Mutational analysis of an antibody Fv modelled against a YlxR family protein

A glutamate at the end of a helix is the most distinctive residue of the site considered here, an acidic side chain flanked by largely nonpolar neighbours. It belongs to the target, a YlxR family protein from Propionibacteriaceae, whose sequence may represent a single domain. The binder is an antibody Fv. All structures and binding effects described here are inferred by computation, and none has been observed experimentally.

Target sequence: MSKGRAKLVPVNRPERTCIGCRGREQKSELLRLVRKSAVIVVDLKQSGPGRGAYLHRSPDCLDLAIRRRAVGRALKCPPVDGGQVASVVMPLLEARAVSQISDAAT

Starting Fv: VH: EVQLQQSGAELVKPGASVKLSCKASGYTSTYHIMHWVKQRPGQGLEWIGLIYARYGVTYYNEKFKTRATLTVDKSSSTAYMQLSSLTSEDSAVYYCARRYVRGGRNPPPVWGTGTTVTVSS VL: QIVLTQSPALMAASPGEKVTITCSVSSSIDTGYLHWYQQKSETSPKPWIYGTSNLASGVPIRFSGSGSGTSYSLTISSLEAEDAATYYCQQNDEGPWTFGGGTKLEIK

Co-folded model of the target and the binder:
């Protein structure tokens, strides 16, 4: 009898594969990349429509994804500029939230 | 281990620009992030920004974004910070500080020797 | 931006005393992104404690760090003369990186 312990419903913790290192990780721990018009952007809320690609918050994983051309492949879109991907991802590796990323498209 | 040698002291006039250098020696790869930090005499530290050497991607403190420019020359393993429209508030010691990308957001373990900039009329 | 307020700004203590330096953060941050530096006169800052409680390489075990949310501290269990320095807290949970104003620790 489990008296004194409430039954717990398991928390749903969806996982995704990082396109850089190919490791599995909780979705909430990954950056979601999406294509918007002709550029790659980060979907911070992970709620936007369309196909997403997932990446660890790690410069190593960013570099692997760029070298392996994994962003375009995962999004099923034309080849993407690695420098543009780095420009939107790198600031987020150094802080949780930055206003600079929301200004990059202007 | 990597060592960072910074350029020598600068004496400049208000309104001018200065370009400071930070040369890495020892094990040198593009797999690093260079930070720049300002310290005014008798005051605390202020983060200017960073550059990811591999892609030349920068992230600035908004306070400096319109006047500071961070660059790297991969062939010489040298990072630069240019600061324009100088005022007396820019008189300070400027440090470069380097971290491997695998270090996460931990403090940079390697700091340069600092460059003193003096802005006087 | 996140403001870090250190207390005290200046203190003196005798060898062997326990010393505690505090860092108050204007809004809650993740403990993994609160750090401490030691800076001695005429030298660059040195990483001292990272992620609230992890000692940097070569830091004596008499140093410790603790805290969470908006309140953090650095403690020296038994002060030694070589510990005279200025100590800075720093956060990089949210951009931009910000530093505390420093605590200058002198030996009586």
């Amino acid at each position: 009898m489990s008296k004194g312990r409430a039954k717990l419903v398991p928390v749903n913790r969806p996982e995704r594969t990082c396109i850089g290192c190919r490791g599995r990780e909780q979705k909430s721990e990954l950056l979601r990349l999406v294509r918007k018009s002709a550029v790659i952007v980060v979907d911070l809320k992970q709620s936007g429509p369309g196909r997403g690609a997932y990446l660890h918050r790690s410069p190593d994983c960013l570099d692997l994804a760029i070298r392996r051309r994994a962003v375009g492949r995962a999004l099923k879109c034309p080849p993407v500029d690695g420098g543009q991907v780095a420009s939107v991802v790198m600031p987020l590796l150094e802080a949780r939230a930055v206003s600079q990323i929301s200004d990059a498209a202007t | 281990e990597v060592q960072l040698q910074q350029s020598g002291a600068e004496l400049v006039k208000p309104g001018a620009s200065v370009k400071l250098s930070c040369k890495a020696s020892g094990y040198t790869s593009t797999y690093h992030i260079m930070h720049w930090v300002k310290q005014r005499p008798g005051q605390g530290l202020e983060w200017i920004g960073l550059i990811y050497a591999r892609y030349g991607v920068t992230y600035y403190n908004e306070k400096f974004k319109t006047r500071a420019t961070l660059t790297v020359d991969k062939s010489s393993s040298t990072a630069y910070m240019q600061l324009s429209s100088l005022t007396s508030e820019d008189s300070a010691v400027y440090y470069c500080a380097r971290r491997y990308v695998r270090g996460g957001r931990n403090p940079p373990p390697v700091w340069g020797t600092g460059t003193t900039v003096t802005v006087s009329s | 931006q996140i403001v870090l307020t250190q207390s005290p700004a200046l203190m003196a203590a005798s060898p062997g005393e326990k010393v505690t330096i505090t860092c108050s953060v204007s809004s809650s941050i993740d403990t993994g992104y609160l750090h401490w530096y030691q800076q001695k006169s005429e030298t660059s800052p040195k990483p001292w404690i990272y992620g609230t409680s992890n000692l940097a390489s070569g830091v004596p075990i008499r140093f410790s760090g603790s805290g969470s949310g908006t309140s953090y501290s650095l403690t020296i269990s038994s002060l030694e003369a070589e510990d005279a320095a200025t100590y800075y807290c720093q956060q990089n949970d949210e951009g931009p990186w910000t530093f505390g104003g420093g605590t200058k620790l002198e030996i009586k």

Numbering runs sequentially along each chain and follows no antibody convention. The glutamate is target E94, which in the starting model forms a salt bridge with heavy-chain R99 and touches heavy-chain I33, L50, Y59 and R105. CDR-H2 lies across the helical target residues D63, I66, A86, S87, M90 and P91, while CDR-L3 meets target R96 in the loop that follows. Each mutant is compared with the parent sequence, meaning the best design up to that point.

1. Mutation of G to E at light-chain position 95 is predicted to diminish binding sharply. This CDR-L3 glycine only grazes target A95, A97 and V98, and the mutant cannot be placed reliably on the target. A long, charged side chain probably fits poorly so close to a nonpolar stretch of loop. The parent sequence is retained.

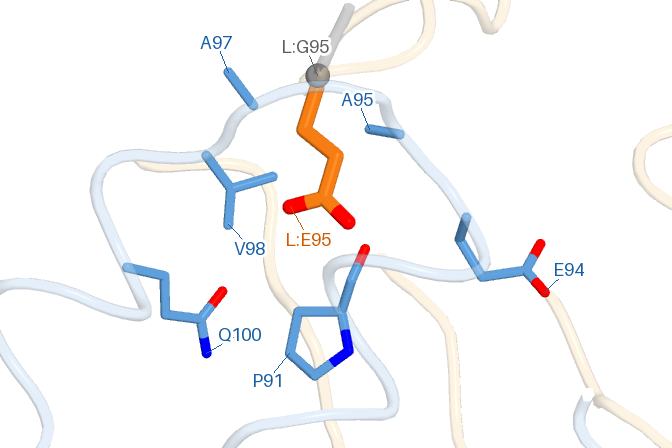
G to E at light-chain position 95, overlaid on the parent's pose near target A95, A97 and V98, with the old side chain in gray, the new in orange and target residues in blue. In every panel, a dashed line is a polar contact in that particular model; the text counts only contacts that most of the models share.

2. For Y to K at heavy-chain position 52, the predicted effect is strongly negative. The CDR-H2 tyrosine rests against target M90, whereas the lysine mutant yields no dependable model of the complex. An aromatic ring is a good partner for methionine, and a flexible, charged chain is presumably a poor substitute. The mutation is discarded.

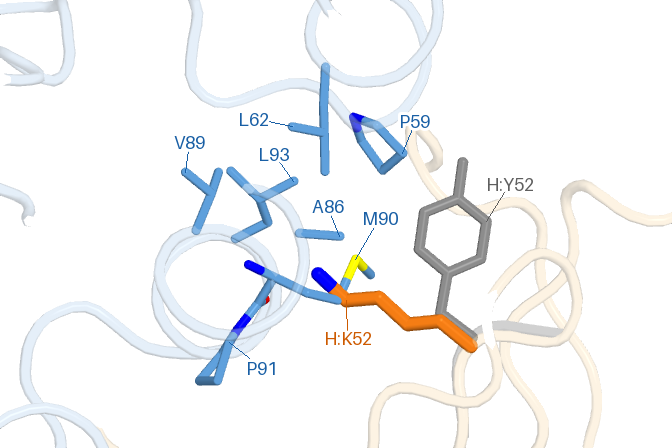
Y to K at heavy-chain position 52, overlaid on the parent's pose near target P59, L62 and M90.

3. Three heavy-chain mutations, Y to R at position 52, Y to M at position 55 and Y to G at position 59, are together expected to reduce affinity greatly. In the parent, Y52 touches target M90, Y55 hydrogen-bonds to target D63 and covers I66 and A86, and Y59 spans target P91, E94, V98 and Q100. Without these CDR-H2 rings, the binding mode becomes uncertain. The loss cannot be assigned to any one mutation, and none is kept.

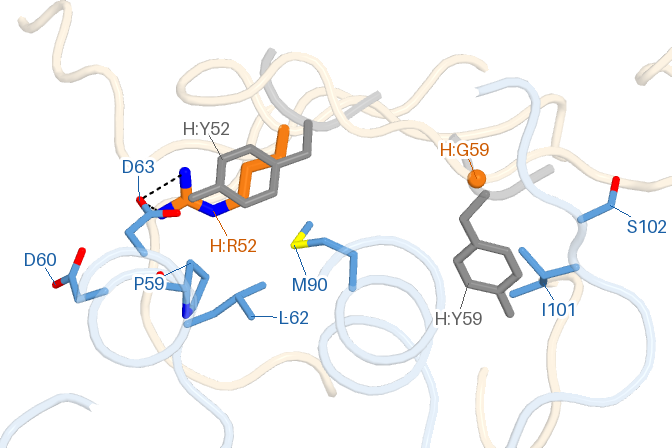
Y to R at heavy-chain position 52 and Y to G at position 59, with target P59, D63, M90 and I101.

4. Changing R to F at heavy-chain position 105 is predicted to boost binding. The CDR-H3 arginine contacts target L93, E94 and A95 without forming a salt bridge, and phenylalanine keeps these contacts while also reaching target R96. Heavy-chain H35 now hydrogen-bonds to target E94, and heavy-chain R99 fits more closely against it. In exchange, light-chain E94 loses its salt bridge to target R96, and heavy-chain Y59 leaves target Q100. Removing an unpaired charge beside nonpolar residues may let the Fv settle better around the target glutamate. This mutant becomes the parent sequence.

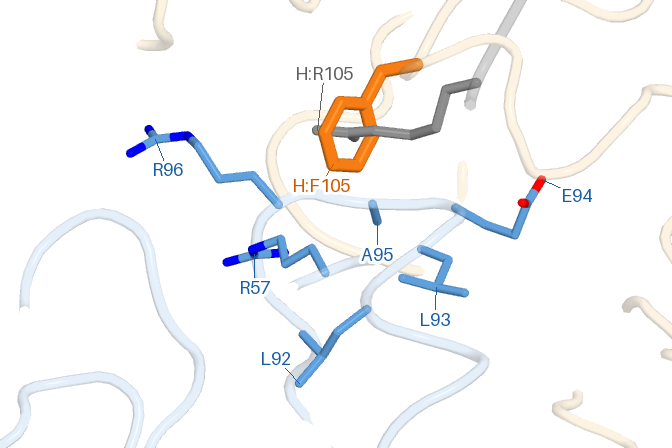
R to F at heavy-chain position 105, with target L93, E94, A95 and R96.

5. With Y to E at heavy-chain position 59, affinity is expected to fall steeply. The tyrosine now bridges target P91 and V98, but glutamate touches only P91. New contacts from CDR-L3 to target V98 and S99 do not compensate. A carboxylate seems ill suited to covering these nonpolar side chains, and the tyrosine stays.

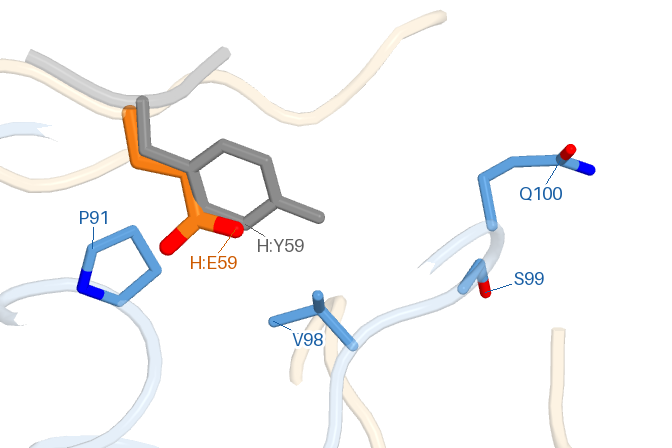
Y to E at heavy-chain position 59, with target P91, V98, S99 and Q100.

6. A mutant combining R to K at heavy-chain position 99, N to W at light-chain position 92 and W to Y at light-chain position 97 has a large negative predicted effect. All of the original residues engage target E94: R99 forms the salt bridge, while N92 and W97 hydrogen-bond to its backbone. N92 also pairs with the backbone of target R96. No trustworthy pose remains, which suggests that this network depends on precise geometry, although the individual mutations are not separated. The parent sequence stands.

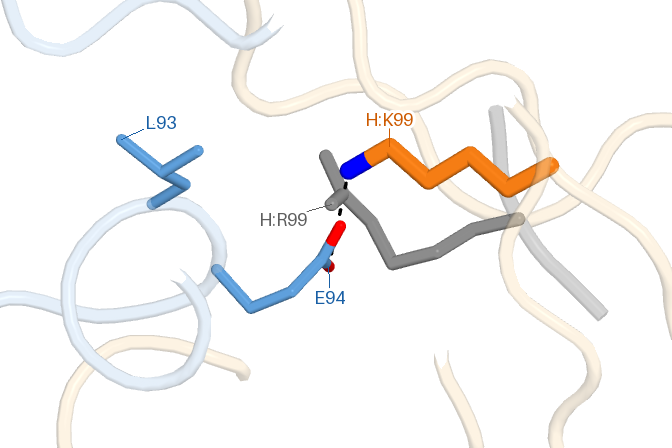
R to K at heavy-chain position 99, with target L93 and E94.

7. Substituting Y to L at heavy-chain position 59 is predicted to diminish binding substantially. Leucine keeps target P91 but trades V98 for I101. Light-chain E94 gains a hydrogen bond to target S99, while the salt bridge from heavy-chain R102 to target D60 and the bond from light-chain N92 to the target E94 backbone both disappear. Since leucine and glutamate each lose V98, the position appears to need the reach or flat shape of a ring, beyond simple hydrophobicity. Leucine is not adopted.

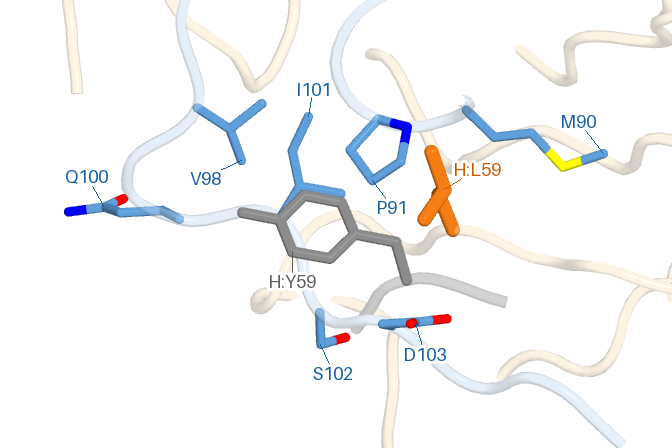
Y to L at heavy-chain position 59, with target P91, V98 and I101.

8. The heavy-chain mutations Y to R at position 31, Y to P at position 55 and G to N at position 104 are jointly expected to reduce affinity by a wide margin. R31 gives up the tyrosine's contacts with target P59 and D63 for a salt bridge to target D60, and heavy-chain R102 loses its own bridge to that residue. P55 keeps none of the tyrosine's hold on target D63, I66 and A86. N104 makes no lasting contact where glycine had brushed target L93. Heavy-chain Y52 gains target P59, but V57 slips from target S87. Loss of the Y55 ring is a plausible cause, though it is not isolated, and the set is discarded.

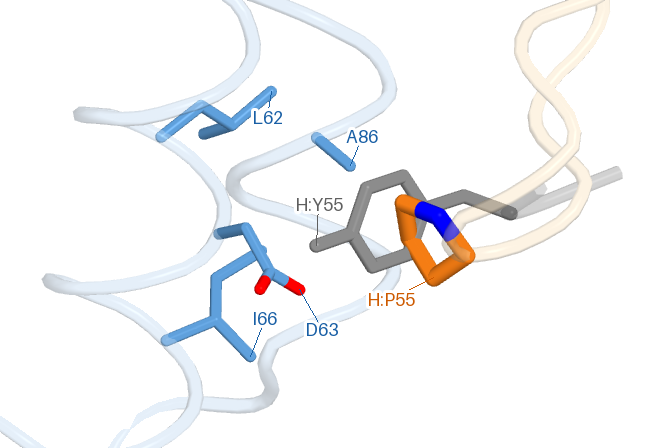
Y to P at heavy-chain position 55, with target L62, D63, I66 and A86.

9. Together, Y to S at position 31, I to L at position 33 and F to I at position 105 of the heavy chain are expected to enhance affinity. Isoleucine at position 33 touches target M90 and E94, and leucine extends this patch to P59 and L93. By contrast, S31 drops the contacts with target P59 and D63, and I105 drops those with target L93 through R96. Light-chain N92 gains target A95, while light-chain D93 loses a backbone bond to target R96. L33 may take over surface that the rings had covered, but no single mutation can be credited. All three pass into the new parent sequence.

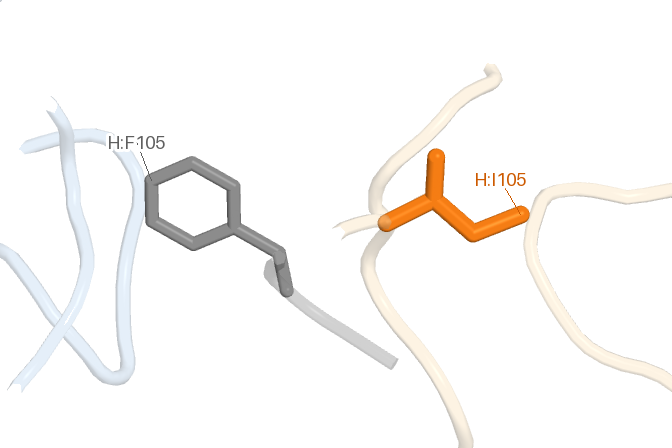
F to I at heavy-chain position 105, with the earlier binder overlaid on the new pose and no target residue near enough to be drawn.

10. For G to A at light-chain position 95, the predicted effect is positive. In the current parent, glycine makes a backbone hydrogen bond with target A97. Alanine preserves it, adds backbone hydrogen bonding to target S99 and nestles against target V98. A methyl group may steady CDR-L3 and fill a small nonpolar space that would not suit the glutamate tried in an earlier parent. The mutation is carried forward.

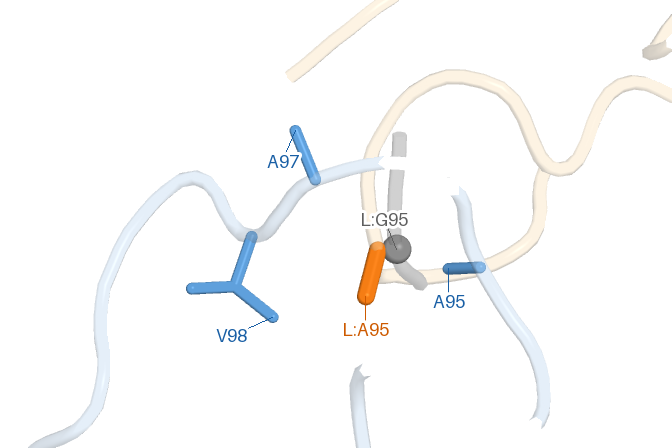
G to A at light-chain position 95, with target A95, A97 and V98.

11. Combining Y to E at heavy-chain position 52, Y to N at heavy-chain position 59 and Y to M at light-chain position 33 is predicted to diminish binding severely. Y52 by now hydrogen-bonds to target D63 and the P59 backbone and lies against L62 and M90, of which glutamate retains only M90. N59 keeps target P91 but loses V98, while M33 maintains the tyrosine's contact with target R96. Heavy-chain S31 and light-chain D93 gain contacts with target P59 and R96, respectively. The losses agree with the single mutants at positions 52 and 59, though their shares are unknown. The parent sequence is unchanged.

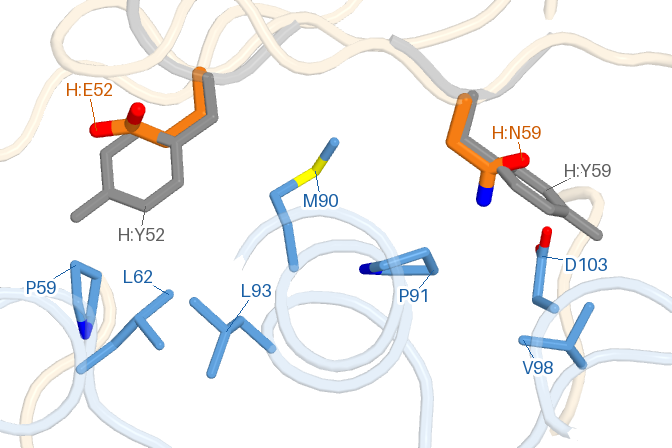
Y to E at heavy-chain position 52 and Y to N at position 59, with target P59, L62, M90, P91 and V98.

12. Mutation of L to Y at heavy-chain position 50 is expected to reduce affinity markedly. Tyrosine keeps the leucine's contacts with target M90 and E94 and adds a hydrogen bond to the M90 backbone, and light-chain D93 regains its backbone bond to target R96. However, heavy-chain L33 separates from target P59 and L93, and heavy-chain Y52 loses its bond to the P59 backbone. The larger ring probably wedges its neighbours away from the target, so leucine is retained.

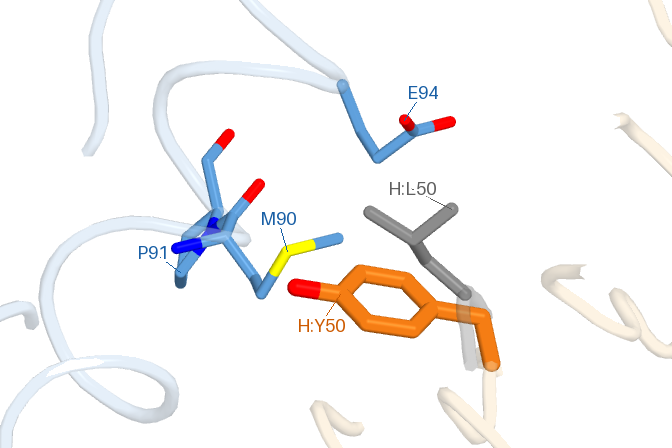
L to Y at heavy-chain position 50, with target M90, P91 and E94.

13. Changing Y to F at heavy-chain position 59 leaves predicted binding essentially unchanged. Phenylalanine preserves the contacts with target P91 and V98 and also touches M90. Set beside the glutamate and leucine mutants, this implies that the ring matters and the hydroxyl is dispensable. With no clear gain, the parent keeps tyrosine.

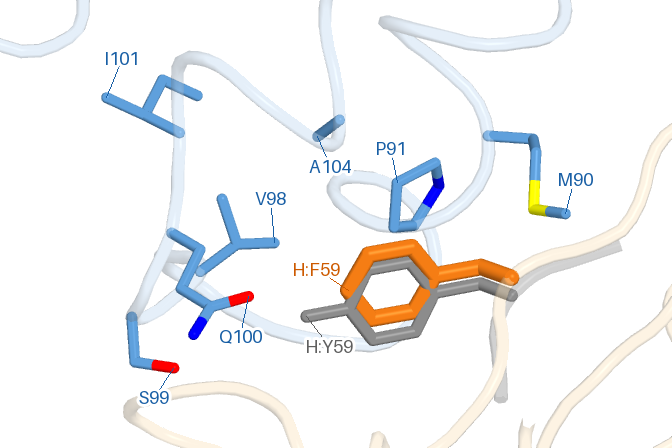
Y to F at heavy-chain position 59, with target M90, P91 and V98.

14. For N to S at light-chain position 92, the predicted effect is neutral. Serine loses the hydrogen bond to the target E94 backbone and the contact with target A95, but retains the backbone pairing with target R96, which light-chain D93 now joins. The asparagine side chain therefore seems replaceable when the backbone pairing persists. The parent sequence remains in place.

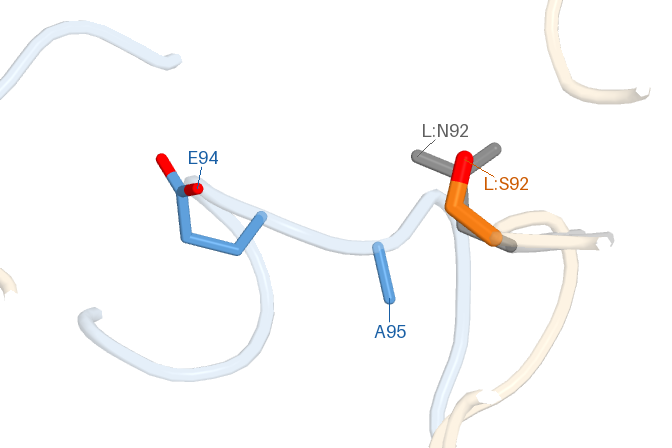
N to S at light-chain position 92, with target E94 and A95.

15. Affinity is expected to stay about the same with L to I at heavy-chain position 50. Both isomers sit against target M90 and E94. Given the tyrosine result, size appears to matter more here than branching. The mutation is not carried forward.

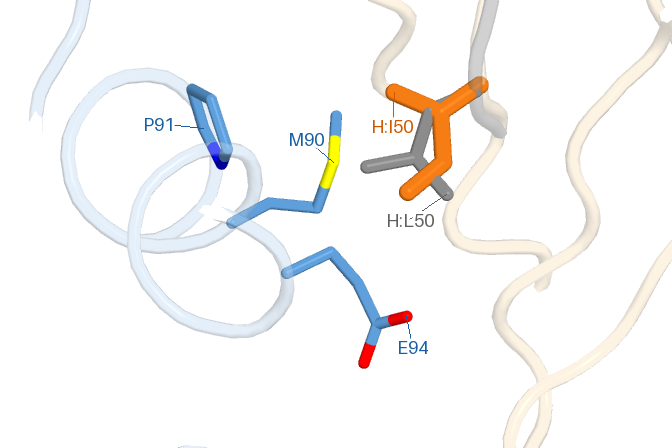
L to I at heavy-chain position 50, with target M90, P91 and E94.

16. Substituting L to M at heavy-chain position 33 is predicted to have little effect on binding. Methionine keeps target M90 and L93 and exchanges P59 for E94, while heavy-chain V101 picks up P59. Much the same surface stays covered, which probably explains the tolerance. Leucine remains in the parent sequence.

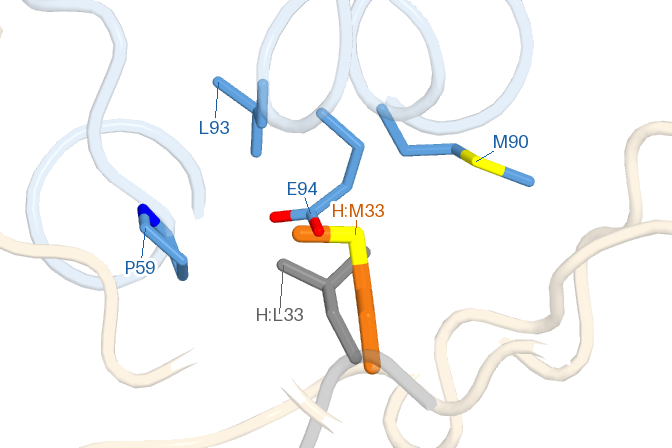
L to M at heavy-chain position 33, with target P59, M90, L93 and E94.

17. The light-chain mutations N to G at position 92, E to I at position 94 and P to A at position 96 together have a strongly negative predicted effect. In the parent, N92 engages target E94, A95 and R96, light-chain E94 lies along target V98 and S99, and P96 only skims target S99. The mutant has no well-supported position on the target. Adding a glycine and removing a proline could loosen CDR-L3, but the contribution of each mutation is unresolved. None is kept.

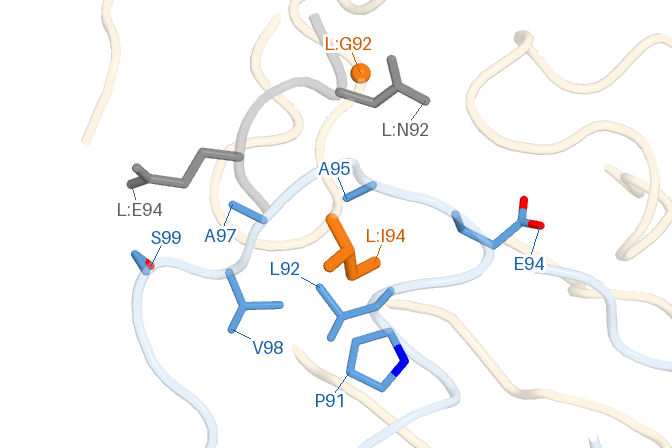
N to G at light-chain position 92 and E to I at position 94, overlaid on the parent's pose near target E94, A95, V98 and S99.

The best design overall is mutant 10, which is predicted to bind far better than the starting Fv and has a confidently modelled interface. Relative to the start, it carries Y to S at position 31, I to L at position 33 and R to I at position 105 of the heavy chain, and G to A at position 95 of the light chain.

Final Fv: VH: EVQLQQSGAELVKPGASVKLSCKASGYTSTSHLMHWVKQRPGQGLEWIGLIYARYGVTYYNEKFKTRATLTVDKSSSTAYMQLSSLTSEDSAVYYCARRYVRGGINPPPVWGTGTTVTVSS VL: QIVLTQSPALMAASPGEKVTITCSVSSSIDTGYLHWYQQKSETSPKPWIYGTSNLASGVPIRFSGSGSGTSYSLTISSLEAEDAATYYCQQNDEAPWTFGGGTKLEIK

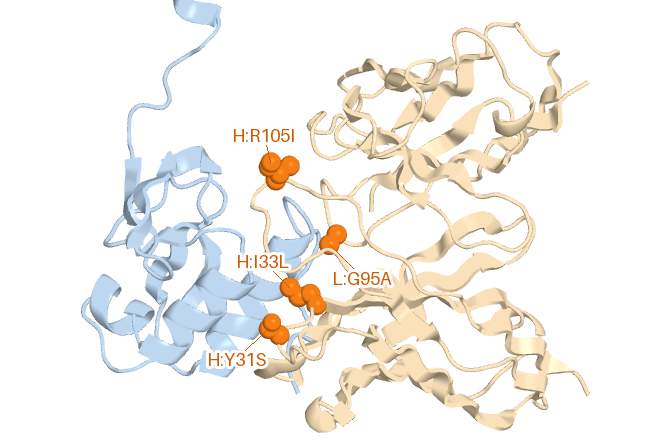
The whole final complex, with the target in pale blue, the binder in pale orange and side chains that differ from the start as orange spheres.

The predictions favor a binder that encloses target E94, with heavy-chain R99 and H35 meeting the glutamate and light-chain W97 and N92 bonding to its backbone, although serine is tolerated at position 92. Around target M90 and L93, they favor medium-sized nonpolar side chains: leucine or methionine at heavy-chain position 33, and leucine or isoleucine at position 50. CDR-H2 supplies the rings, with Y52 over target L62 and M90, and tyrosine or phenylalanine at position 59 over target P91 and V98. Heavy-chain Y52, R54 and Y55 all bond to target D63, though the latter two are never varied alone. Along the target loop from R96 to S99, the models favor backbone pairing with CDR-L3, a salt bridge from light-chain D93 to target R96 and a small alanine at light-chain position 95.

At heavy-chain position 105, phenylalanine is favored over arginine, yet the best design needs no contact there. The changes to avoid, according to the predictions, are charged residues at heavy-chain position 52 or light-chain position 95, nonaromatic residues at heavy-chain position 59, a bulky ring at heavy-chain position 50, and remodelling several of the residues that hold target E94 at once.